# Nanobody mutations against a phage XkdN-like protein

The nanobody covers a mostly helical surface of a phage XkdN-like protein from Bacillota. One helix offers a tryptophan among charged and polar side chains, while another offers a tyrosine followed by small alanines and serines. Neighbouring loops complete the site.

Target sequence, possibly one domain of the protein: METPTITLKGKTYTAPPPKVKLWREVTKFKDKFGDKEQGDEEALSEMERLIAAAFNHPEITAEAIEEELDLDEFVPLFYQIASWVAEAVSRKMTELPK

Starting nanobody: QVQLQESGGGLVQPGGSLRLSCAASGFTISKNFWYWVRQAPEKGLEWVSTILHPEGYTYYKDSVKGRFTVSRDNAKNTLYLQMNSLKPEDAAQYYCATNGTDDDKAKLYRGQGTQVTVSS

Co-folded model of the target and the binder:
């Protein structure tokens, strides 16, 4: 699966390898908001925060994402990140002894 | 209580097709992030496909794009993987999986899997 990228103000950034804390936070997002309808304001704010966390870069903040990223780009990017983290976790599951 | 049950595996010749099913209980499948993963002998667990809510968001490992299709039937609470043009490298134990929390700890849930064998 391709590594997520984001373009803000004409500059493109690539997400670093995901850490366990990102997977934990995406998992908690699903548990808290999986029962909510699309368009929930709290869910949208958390998606912005999680995208910013995934890129882990001072210029990529929830505020910058909200102001600069097209809504049609924002939702697909979040779901790409969620799938990309699941791929990374699958590798860790097979590398850790039970 | 979460239970996942894969089915539909079997023996098929190269170029053949199989449809895998994953019956879920303890989850509402339309509200979860769902994955198909596979494991061949001597290999680690390998991500194959993701389906997310809403239904338009599907993702595939590059080597299976155009051959595999992930889908779901929300009324039956069941996830599917349609596998076409199967190759020997697709032979593996296939699992459906989802992530969730248990006592505030993130966890990956998966079933016992279903075996796919591709041989001439």
């Amino acid at each position: 699966m391709e590594t997520p990228t984001i373009t803000l103000k004409g500059k493109t950034y690539t997400a670093p390898p995901p850490k366990v804390k990102l997977w934990r936070e995406v998992t908690k997002f699903k548990d808290k908001f999986g029962d909510k309808e699309q368009g929930d304001e709290e869910a949208l704010s958390e998606m912005e925060r999680l995208i910013a966390a995934a890129f882990n870069h001072p210029e990529i903040t929830a505020e910058a994402i909200e102001e600069e990223l097209d809504l049609d780009e924002f939702v697909p990017l979040f779901y790409q990140i969620a799938s990309w983290v699941a791929e990374a976790v699958s590798r860790k599951m097979t590398e850790l002894p039970k | 209580q979460v239970q996942l049950q894969e089915s539909g595996g079997g023996l098929v010749q190269p170029g053949g097709s199989l449809r895998l099913s994953c019956a879920a209980s303890g989850f509402t499948i339309s509200k979860n992030f769902w994955y198909w993963v596979r494991q061949a002998p001597e290999k680690g667990l390998e991500w194959v496909s993701t389906i997310l809510h809403p239904e338009g968001y599907t993702y595939y490992k590059d080597s299976v794009k155009g051959r595999f299709t992930v889908s779901r039937d929300n009324a039956k609470n069941t996830l599917y993987l349609q596998m076409n043009s199967l190759k020997p490298e697709d032979a593996a134990q296939y699992y459906c999986a989802t992530n969730g929390t248990d006592d505030d700890k993130a966890k990956l849930y998966r079933g016992q899997g279903t075996q796919v064998t591709v041989s001439s």

All structures and binding effects here are computed, not measured. Numbering is sequential along each chain, with no antibody scheme. Every mutation is in the binder, and each trial is built on and compared with the best design so far.

## Trial 1: Y59→R

Problem: What happens with Y59→R in CDR2?

Solution: Predicted affinity is far lower. The tyrosine lies against target M1, Y79, Q80 and S83 and hydrogen-bonds to the Q80 backbone. The arginine variant cannot be placed reliably, which suggests that a flexible cation poorly replaces this ring.

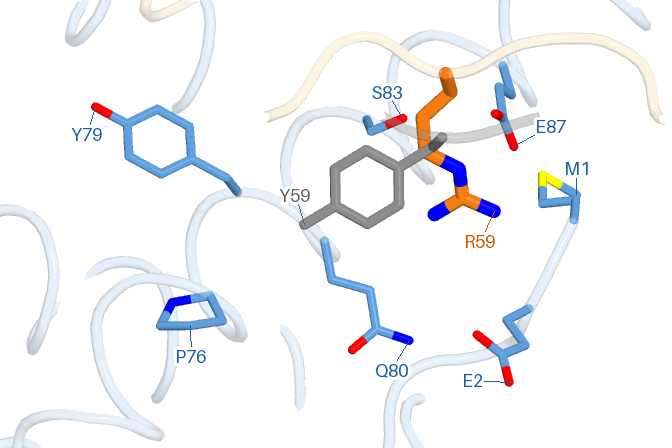
Y59→R, with the old side chain gray, the new one orange, and target residues including M1, Y79 and Q80 blue. Here and below, any dashes link polar atoms that lie close in one sampled model; the text follows the consensus of the predictions, so the two can differ.

## Trial 2: H53→G

Problem: How does removing a CDR2 side chain through H53→G affect the design?

Solution: The predicted effect is strongly positive, and the mutation is kept. Histidine's backbone hydrogen-bonds to target Y79, which glycine only grazes. Elsewhere, binder L52 gains contact with target S83, and binder L45 and Y95 reach target L96. Glycine may let the loop relax and the nanobody settle closer.

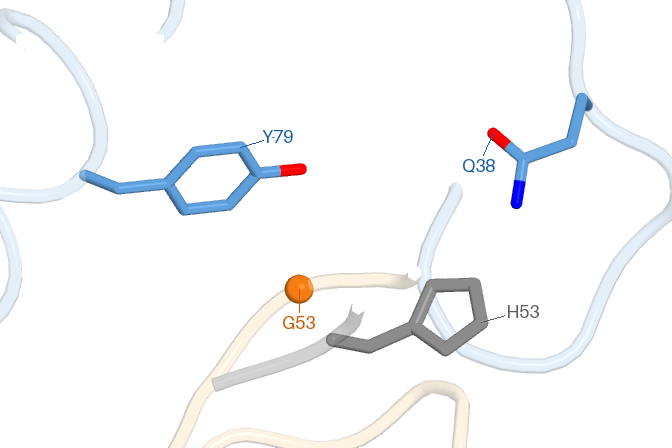
H53→G beside target Q38 and Y79.

## Trial 3: K31→M and T50→Y

Problem: What follows from pairing K31→M in CDR1 with T50→Y in CDR2?

Solution: Predicted affinity is much lower, and the binding arrangement becomes uncertain. The lysine originally meets target D35, and the threonine hydrogen-bonds to target S83. Lost charge or crowding by the new ring could be responsible.

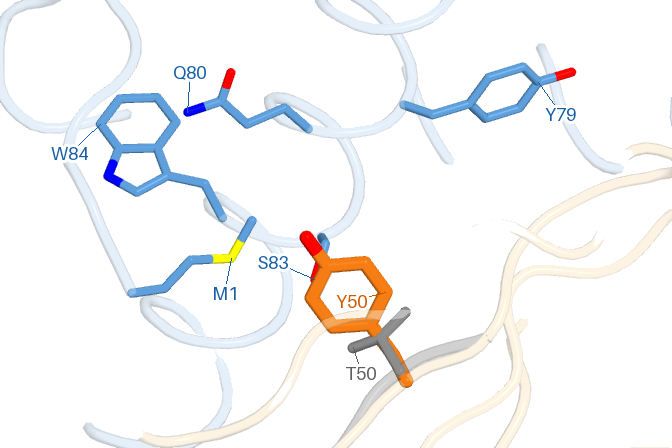
T50→Y laid onto the earlier design's pose, near target Y79, S83 and W84.

## Trial 4: F33→M, L52→F and L108→I

Problem: How do the hydrophobic swaps F33→M, L52→F and L108→I, one in each CDR, fare?

Solution: Their predicted effect is strongly negative, with no dependable model of the complex. Binder F33 spans target V26, K30, Y79 and A82; binder L52 meets target Y79, A82 and S83; and binder L108 meets target W23, M93 and L96. Shape seems to matter beyond hydrophobicity, though no single swap can be blamed.

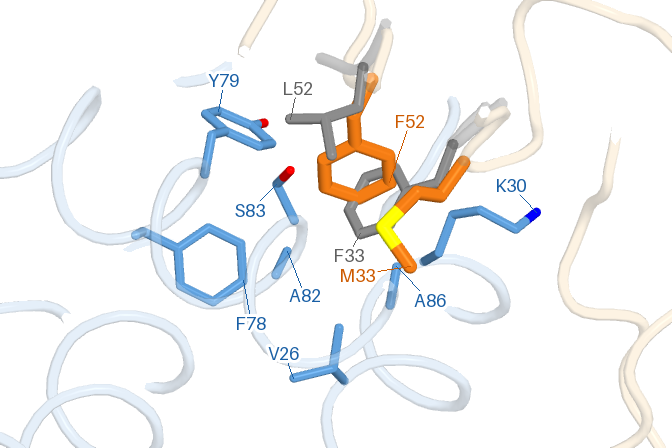
F33→M and L52→F among target V26, K30, Y79 and A82.

## Trial 5: K31→E

Problem: What does the CDR1 charge reversal K31→E do?

Solution: It makes predicted affinity far lower. The lysine rests against target D35, in a loop that also carries E37. Repulsion between acids is a plausible cause, although the variant's placement is too uncertain to show it.

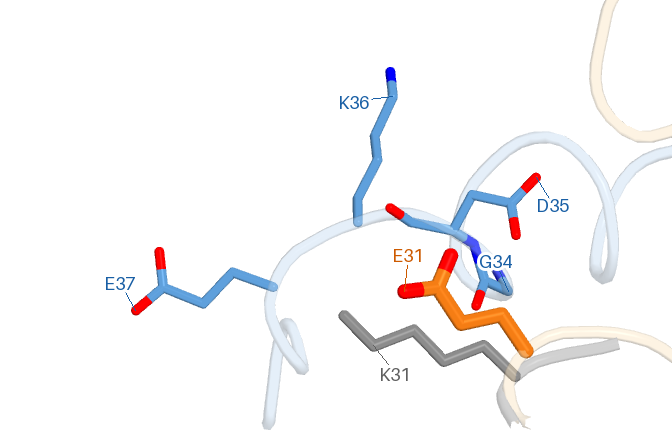
K31→E laid onto the earlier design's pose, beside target D35, K36 and E37.

## Trial 6: N99→S

Problem: How does the design respond to N99→S in CDR3?

Solution: Predicted affinity is about unchanged, and asparagine stays. Serine keeps the contact with target W23 and the backbone hydrogen bond to target K30, but gives up the contact and hydrogen bond with target T27. Binder Y95 also leaves target L96. The bond to T27 therefore appears dispensable.

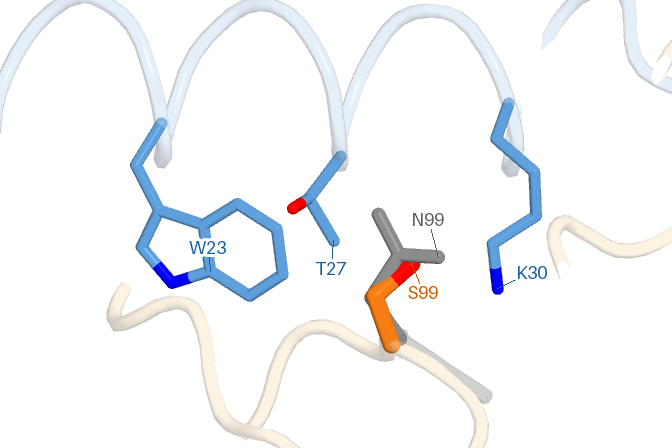
N99→S with target W23, T27 and K30.

## Trial 7: Y35→R and L52→M

Problem: What comes of Y35→R in CDR1 together with L52→M in CDR2?

Solution: The predicted effect is large and negative, and no trustworthy arrangement emerges. The tyrosine covers target A86, while the leucine adjoins target Y79, A82 and S83. Burying a charge against alanine may be costly, but methionine could contribute too.

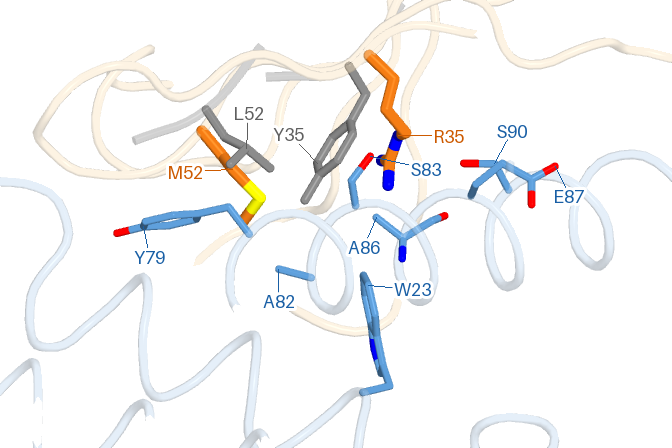
Y35→R and L52→M near target Y79, A82, S83 and A86.

## Trial 8: L52→I, E55→R and N99→D

Problem: Where do L52→I and E55→R in CDR2, plus N99→D in CDR3, take the design?

Solution: Predicted affinity is lower. The arginine and binder P54 reach target E37, and the aspartate forms a salt bridge with target K30 and a hydrogen bond to W23, while leaving T27. Isoleucine retains only target Y79. Binder N32 loses its bond to target K30, and binder L45 and L108 part from target S90 and W23, respectively. The losses may outweigh the new charge pairs, but individual effects are unresolved.

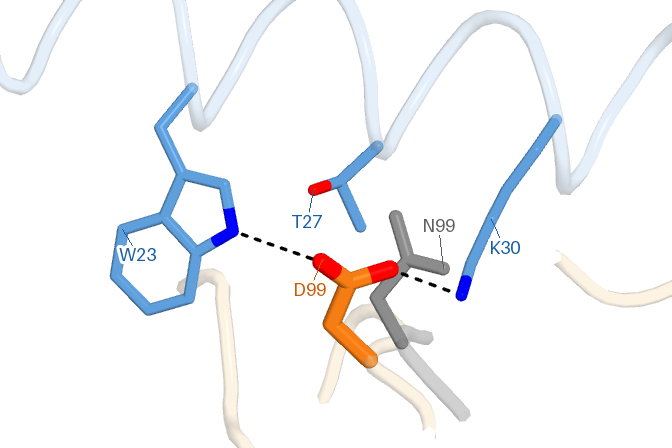
N99→D beside target W23, T27 and K30.

## Trial 9: N32→L, D104→L and K107→R

Problem: What is the effect of N32→L in CDR1 with D104→L and K107→R in CDR3?

Solution: Much lower affinity is predicted, without a well-defined complex. The asparagine hydrogen-bonds to target K30, which a leucine side chain cannot do. Binder D104 only skims target R24 and K28, as binder K107 does target W23, although removing an acid near basic residues might also matter.

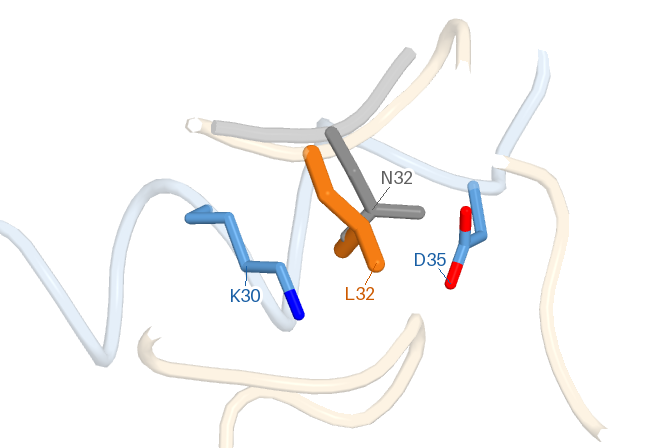
N32→L laid onto the earlier design's pose, near target K30 and D35.

## Trial 10: Y35→I

Problem: What happens when Y35→I trades a CDR1 ring for a branched side chain?

Solution: The predicted effect is strongly negative. Tyrosine sits against target A86, whereas isoleucine scarcely reaches A86 and S90, and the nanobody shifts. Binder F33 leaves target Y79 and picks up W23, T27 and A86. Binder N32 loses its bond to target K30, and binder L45 leaves target L96. The ring probably helps hold the nanobody in register.

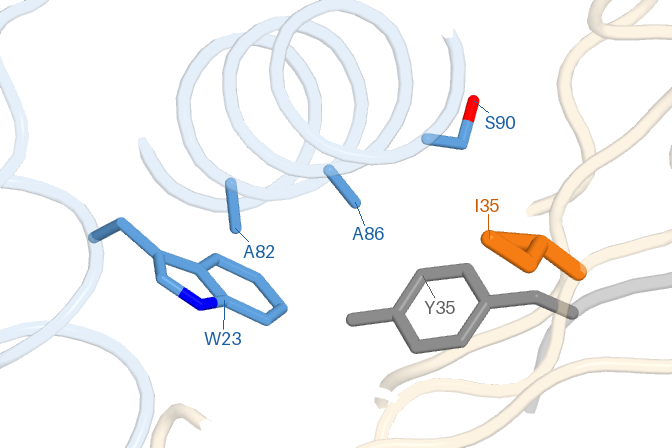
Y35→I with target W23, A82, A86 and S90.

## Trial 11: T50→Q, G100→P and D104→K

Problem: How do T50→Q in CDR2 and G100→P and D104→K in CDR3 act together?

Solution: Predicted affinity ends up far lower, and the nanobody's position is unresolved. Glutamine may be too long to reproduce threonine's bond to target S83. The other sites make only glancing contact, but proline could distort the loop, and lysine could repel target R24 and K28.

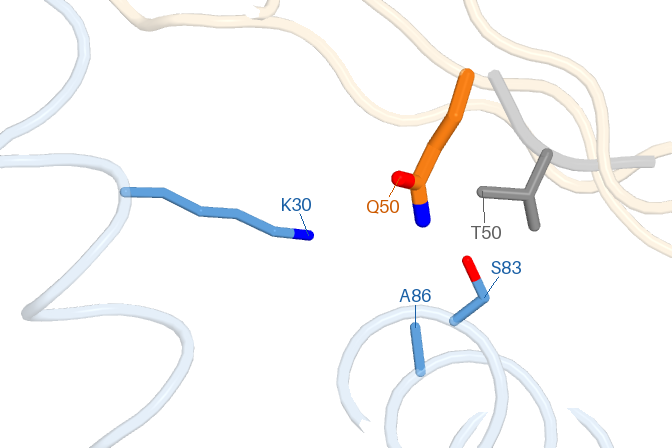
T50→Q near target K30, S83 and A86.

## Trial 12: F33→Y, T50→W and Y59→N

Problem: What results from F33→Y in CDR1 with T50→W and Y59→N in CDR2?

Solution: A large negative effect is predicted, with no reliable binding geometry. The original residues all meet the target helix bearing Y79 and S83. A buried hydroxyl at binder position 33, excess bulk at 50 or the missing ring at 59 could each disrupt that fit.

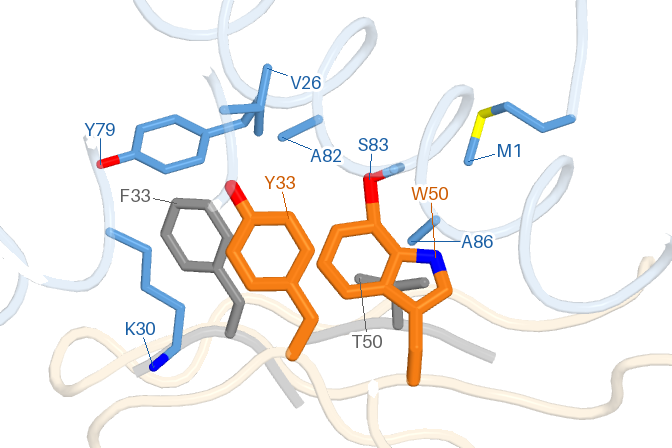
F33→Y and T50→W among target K30, Y79, A82 and S83.

## Trial 13: G100→R and K105→E

Problem: What do the CDR3 charge changes G100→R and K105→E do?

Solution: Predicted affinity is higher, and both join the best design so far. Arginine, like glycine, only brushes target T27, K30 and D31, and binder position 105 has no stable contact before or after. Binder A106 gains a backbone hydrogen bond to target W23, while binder L45 leaves target S90. Direct contacts do not explain the gain; the loop may sit differently.

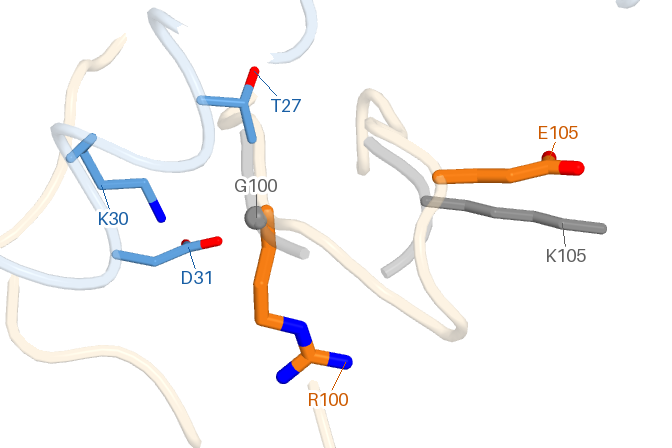
G100→R and K105→E, with target T27, K30 and D31.

## Trial 14: N32→D, F33→W and A106→G

Problem: How does the design fare with N32→D and F33→W in CDR1 and A106→G in CDR3?

Solution: Its predicted affinity is far lower, and the complex cannot be modelled with confidence. Beforehand, binder N32 bonds to target K30, binder F33 nestles between both helices, and binder A106 meets target W23 and T27. Tryptophan may overfill its space or glycine may loosen CDR3, but neither is tested alone.

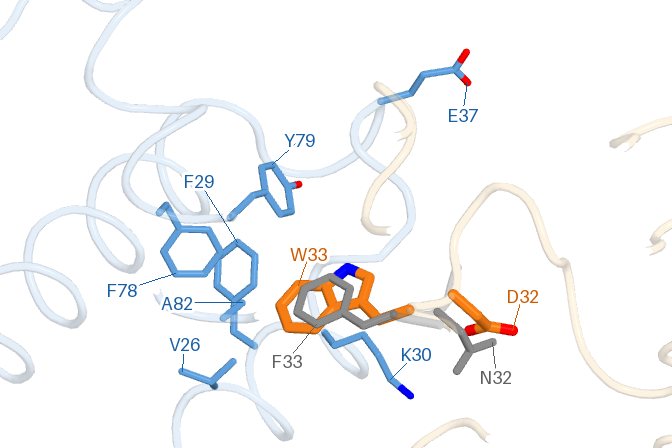
F33→W and N32→D near target V26, F29, K30 and Y79.

## Trial 15: P54→H, Y59→W and R100→L

Problem: What follows from P54→H and Y59→W in CDR2 with R100→L in CDR3?

Solution: The predicted effect is sharply negative, leaving the binding mode unclear. The proline touches target Q38, and the arginine makes little contact. The tyrosine hydrogen-bonds to the backbones of target P76 and Q80, so losing its hydroxyl is one possible cause.

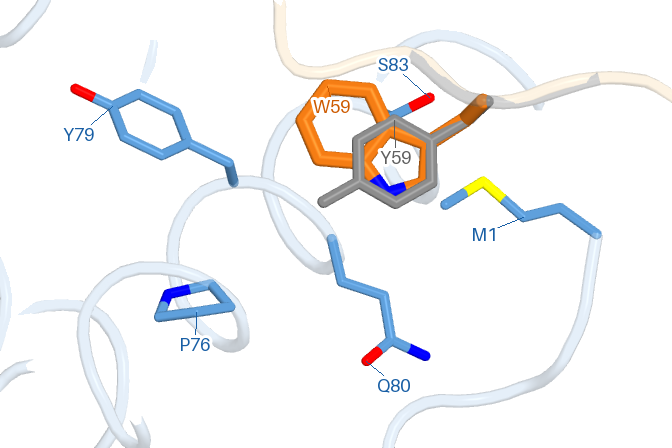
Y59→W laid onto the earlier design's pose, beside target P76, Y79 and Q80.

## Trial 16: N99→A, A106→P and L108→A

Problem: What happens when CDR3 takes N99→A, A106→P and L108→A?

Solution: Predicted affinity is much lower. Binder positions 99 and 106 both lose target T27. Proline touches target W23 and R24 but loses the backbone bond to W23, and binder A108 keeps only target M93. Binder L45 gains target T94, yet binder F33, L52 and P54 lose target F29, S83 and Q38, respectively. Thinner coverage around target W23 may unsettle the wider interface.

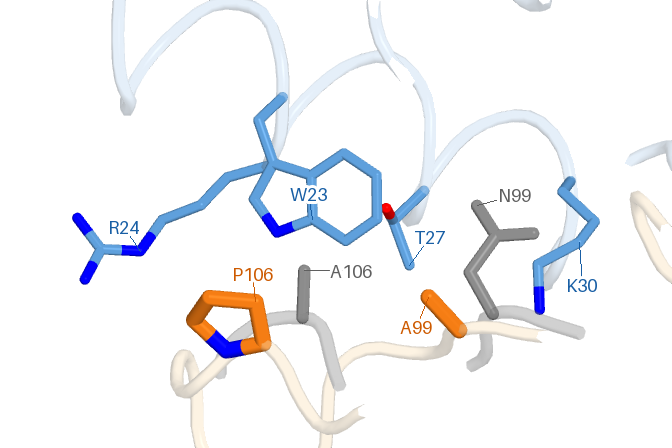
N99→A and A106→P with target W23, R24, T27 and K30.

## Trial 17: L52→I, T101→S and K107→I

Problem: What comes of L52→I in CDR2 with T101→S and K107→I in CDR3?

Solution: The predicted effect is positive, and all three are kept. Binder I52 holds target Y79 but loses S83. Serine keeps a side-chain hydrogen bond to target D31 without the backbone one, and binder position 107 still only grazes target W23. Target K30 gains packing from binder N99 but loses its bond to binder N32. These contacts do not readily explain the improvement.

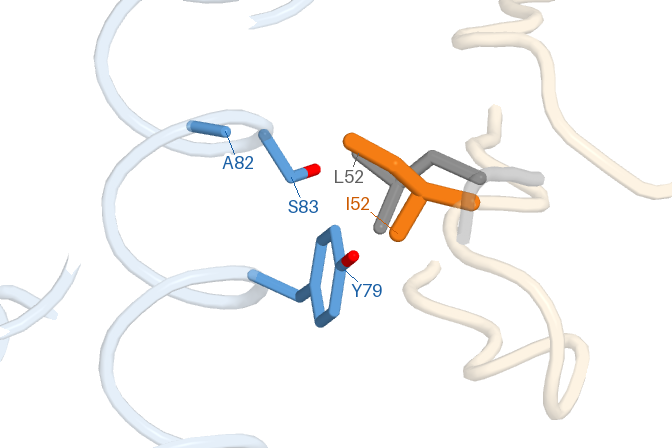
L52→I beside target Y79, A82 and S83.

## The design with L52→I, H53→G, G100→R, T101→S, K105→E and K107→I

The best design overall combines trials 2, 13 and 17. Its predicted affinity is far higher than the starting nanobody's, and its interface is modelled with confidence.

Final nanobody: QVQLQESGGGLVQPGGSLRLSCAASGFTISKNFWYWVRQAPEKGLEWVSTIIGPEGYTYYKDSVKGRFTVSRDNAKNTLYLQMNSLKPEDAAQYYCATNRSDDDEAILYRGQGTQVTVSS

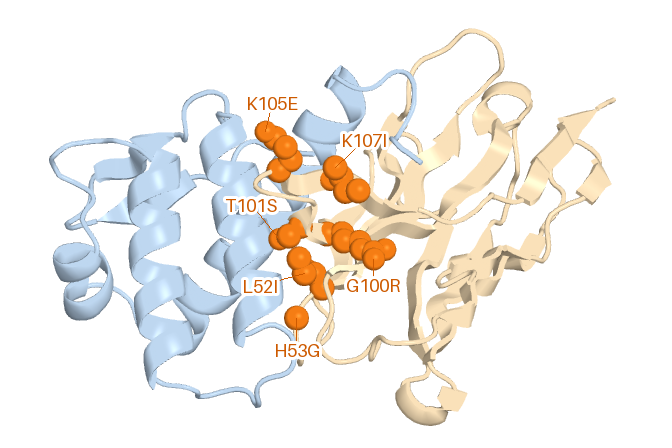
The whole final complex, with the target pale blue, the binder pale orange and side chains that differ from the start as orange spheres.

## What this target wants from a binder

The predictions favor aromatic side chains along the target helix running through Y79 and A86. Binder Y59 combines broad packing with hydrogen bonds to the target backbone, and binder Y35 covers target A86; single mutations support both. Binder F33 bridges the helices, and the small, polar T50 bonds to target S83, though their importance is inferred from combined mutations. In CDR2, glycine is strongly favored over histidine at 53, and leucine or isoleucine at 52 can meet target Y79.

Around the other helix, the predictions favor complementary charge and close packing. Binder K31 lies by target D35, a small hydroxyl side chain at binder position 101 bonds to target D31, and binder E105 forms a salt bridge with target R24 in the final model. Binder A106 and L108 cover target W23, while binder position 99 accepts asparagine or serine.

The predictions argue against glutamate at binder position 31 and against giving up the tyrosines at 35 and 59. Less directly, they discourage bulk at 50, reshaping F33 and trimming the CDR3 side chains around target W23.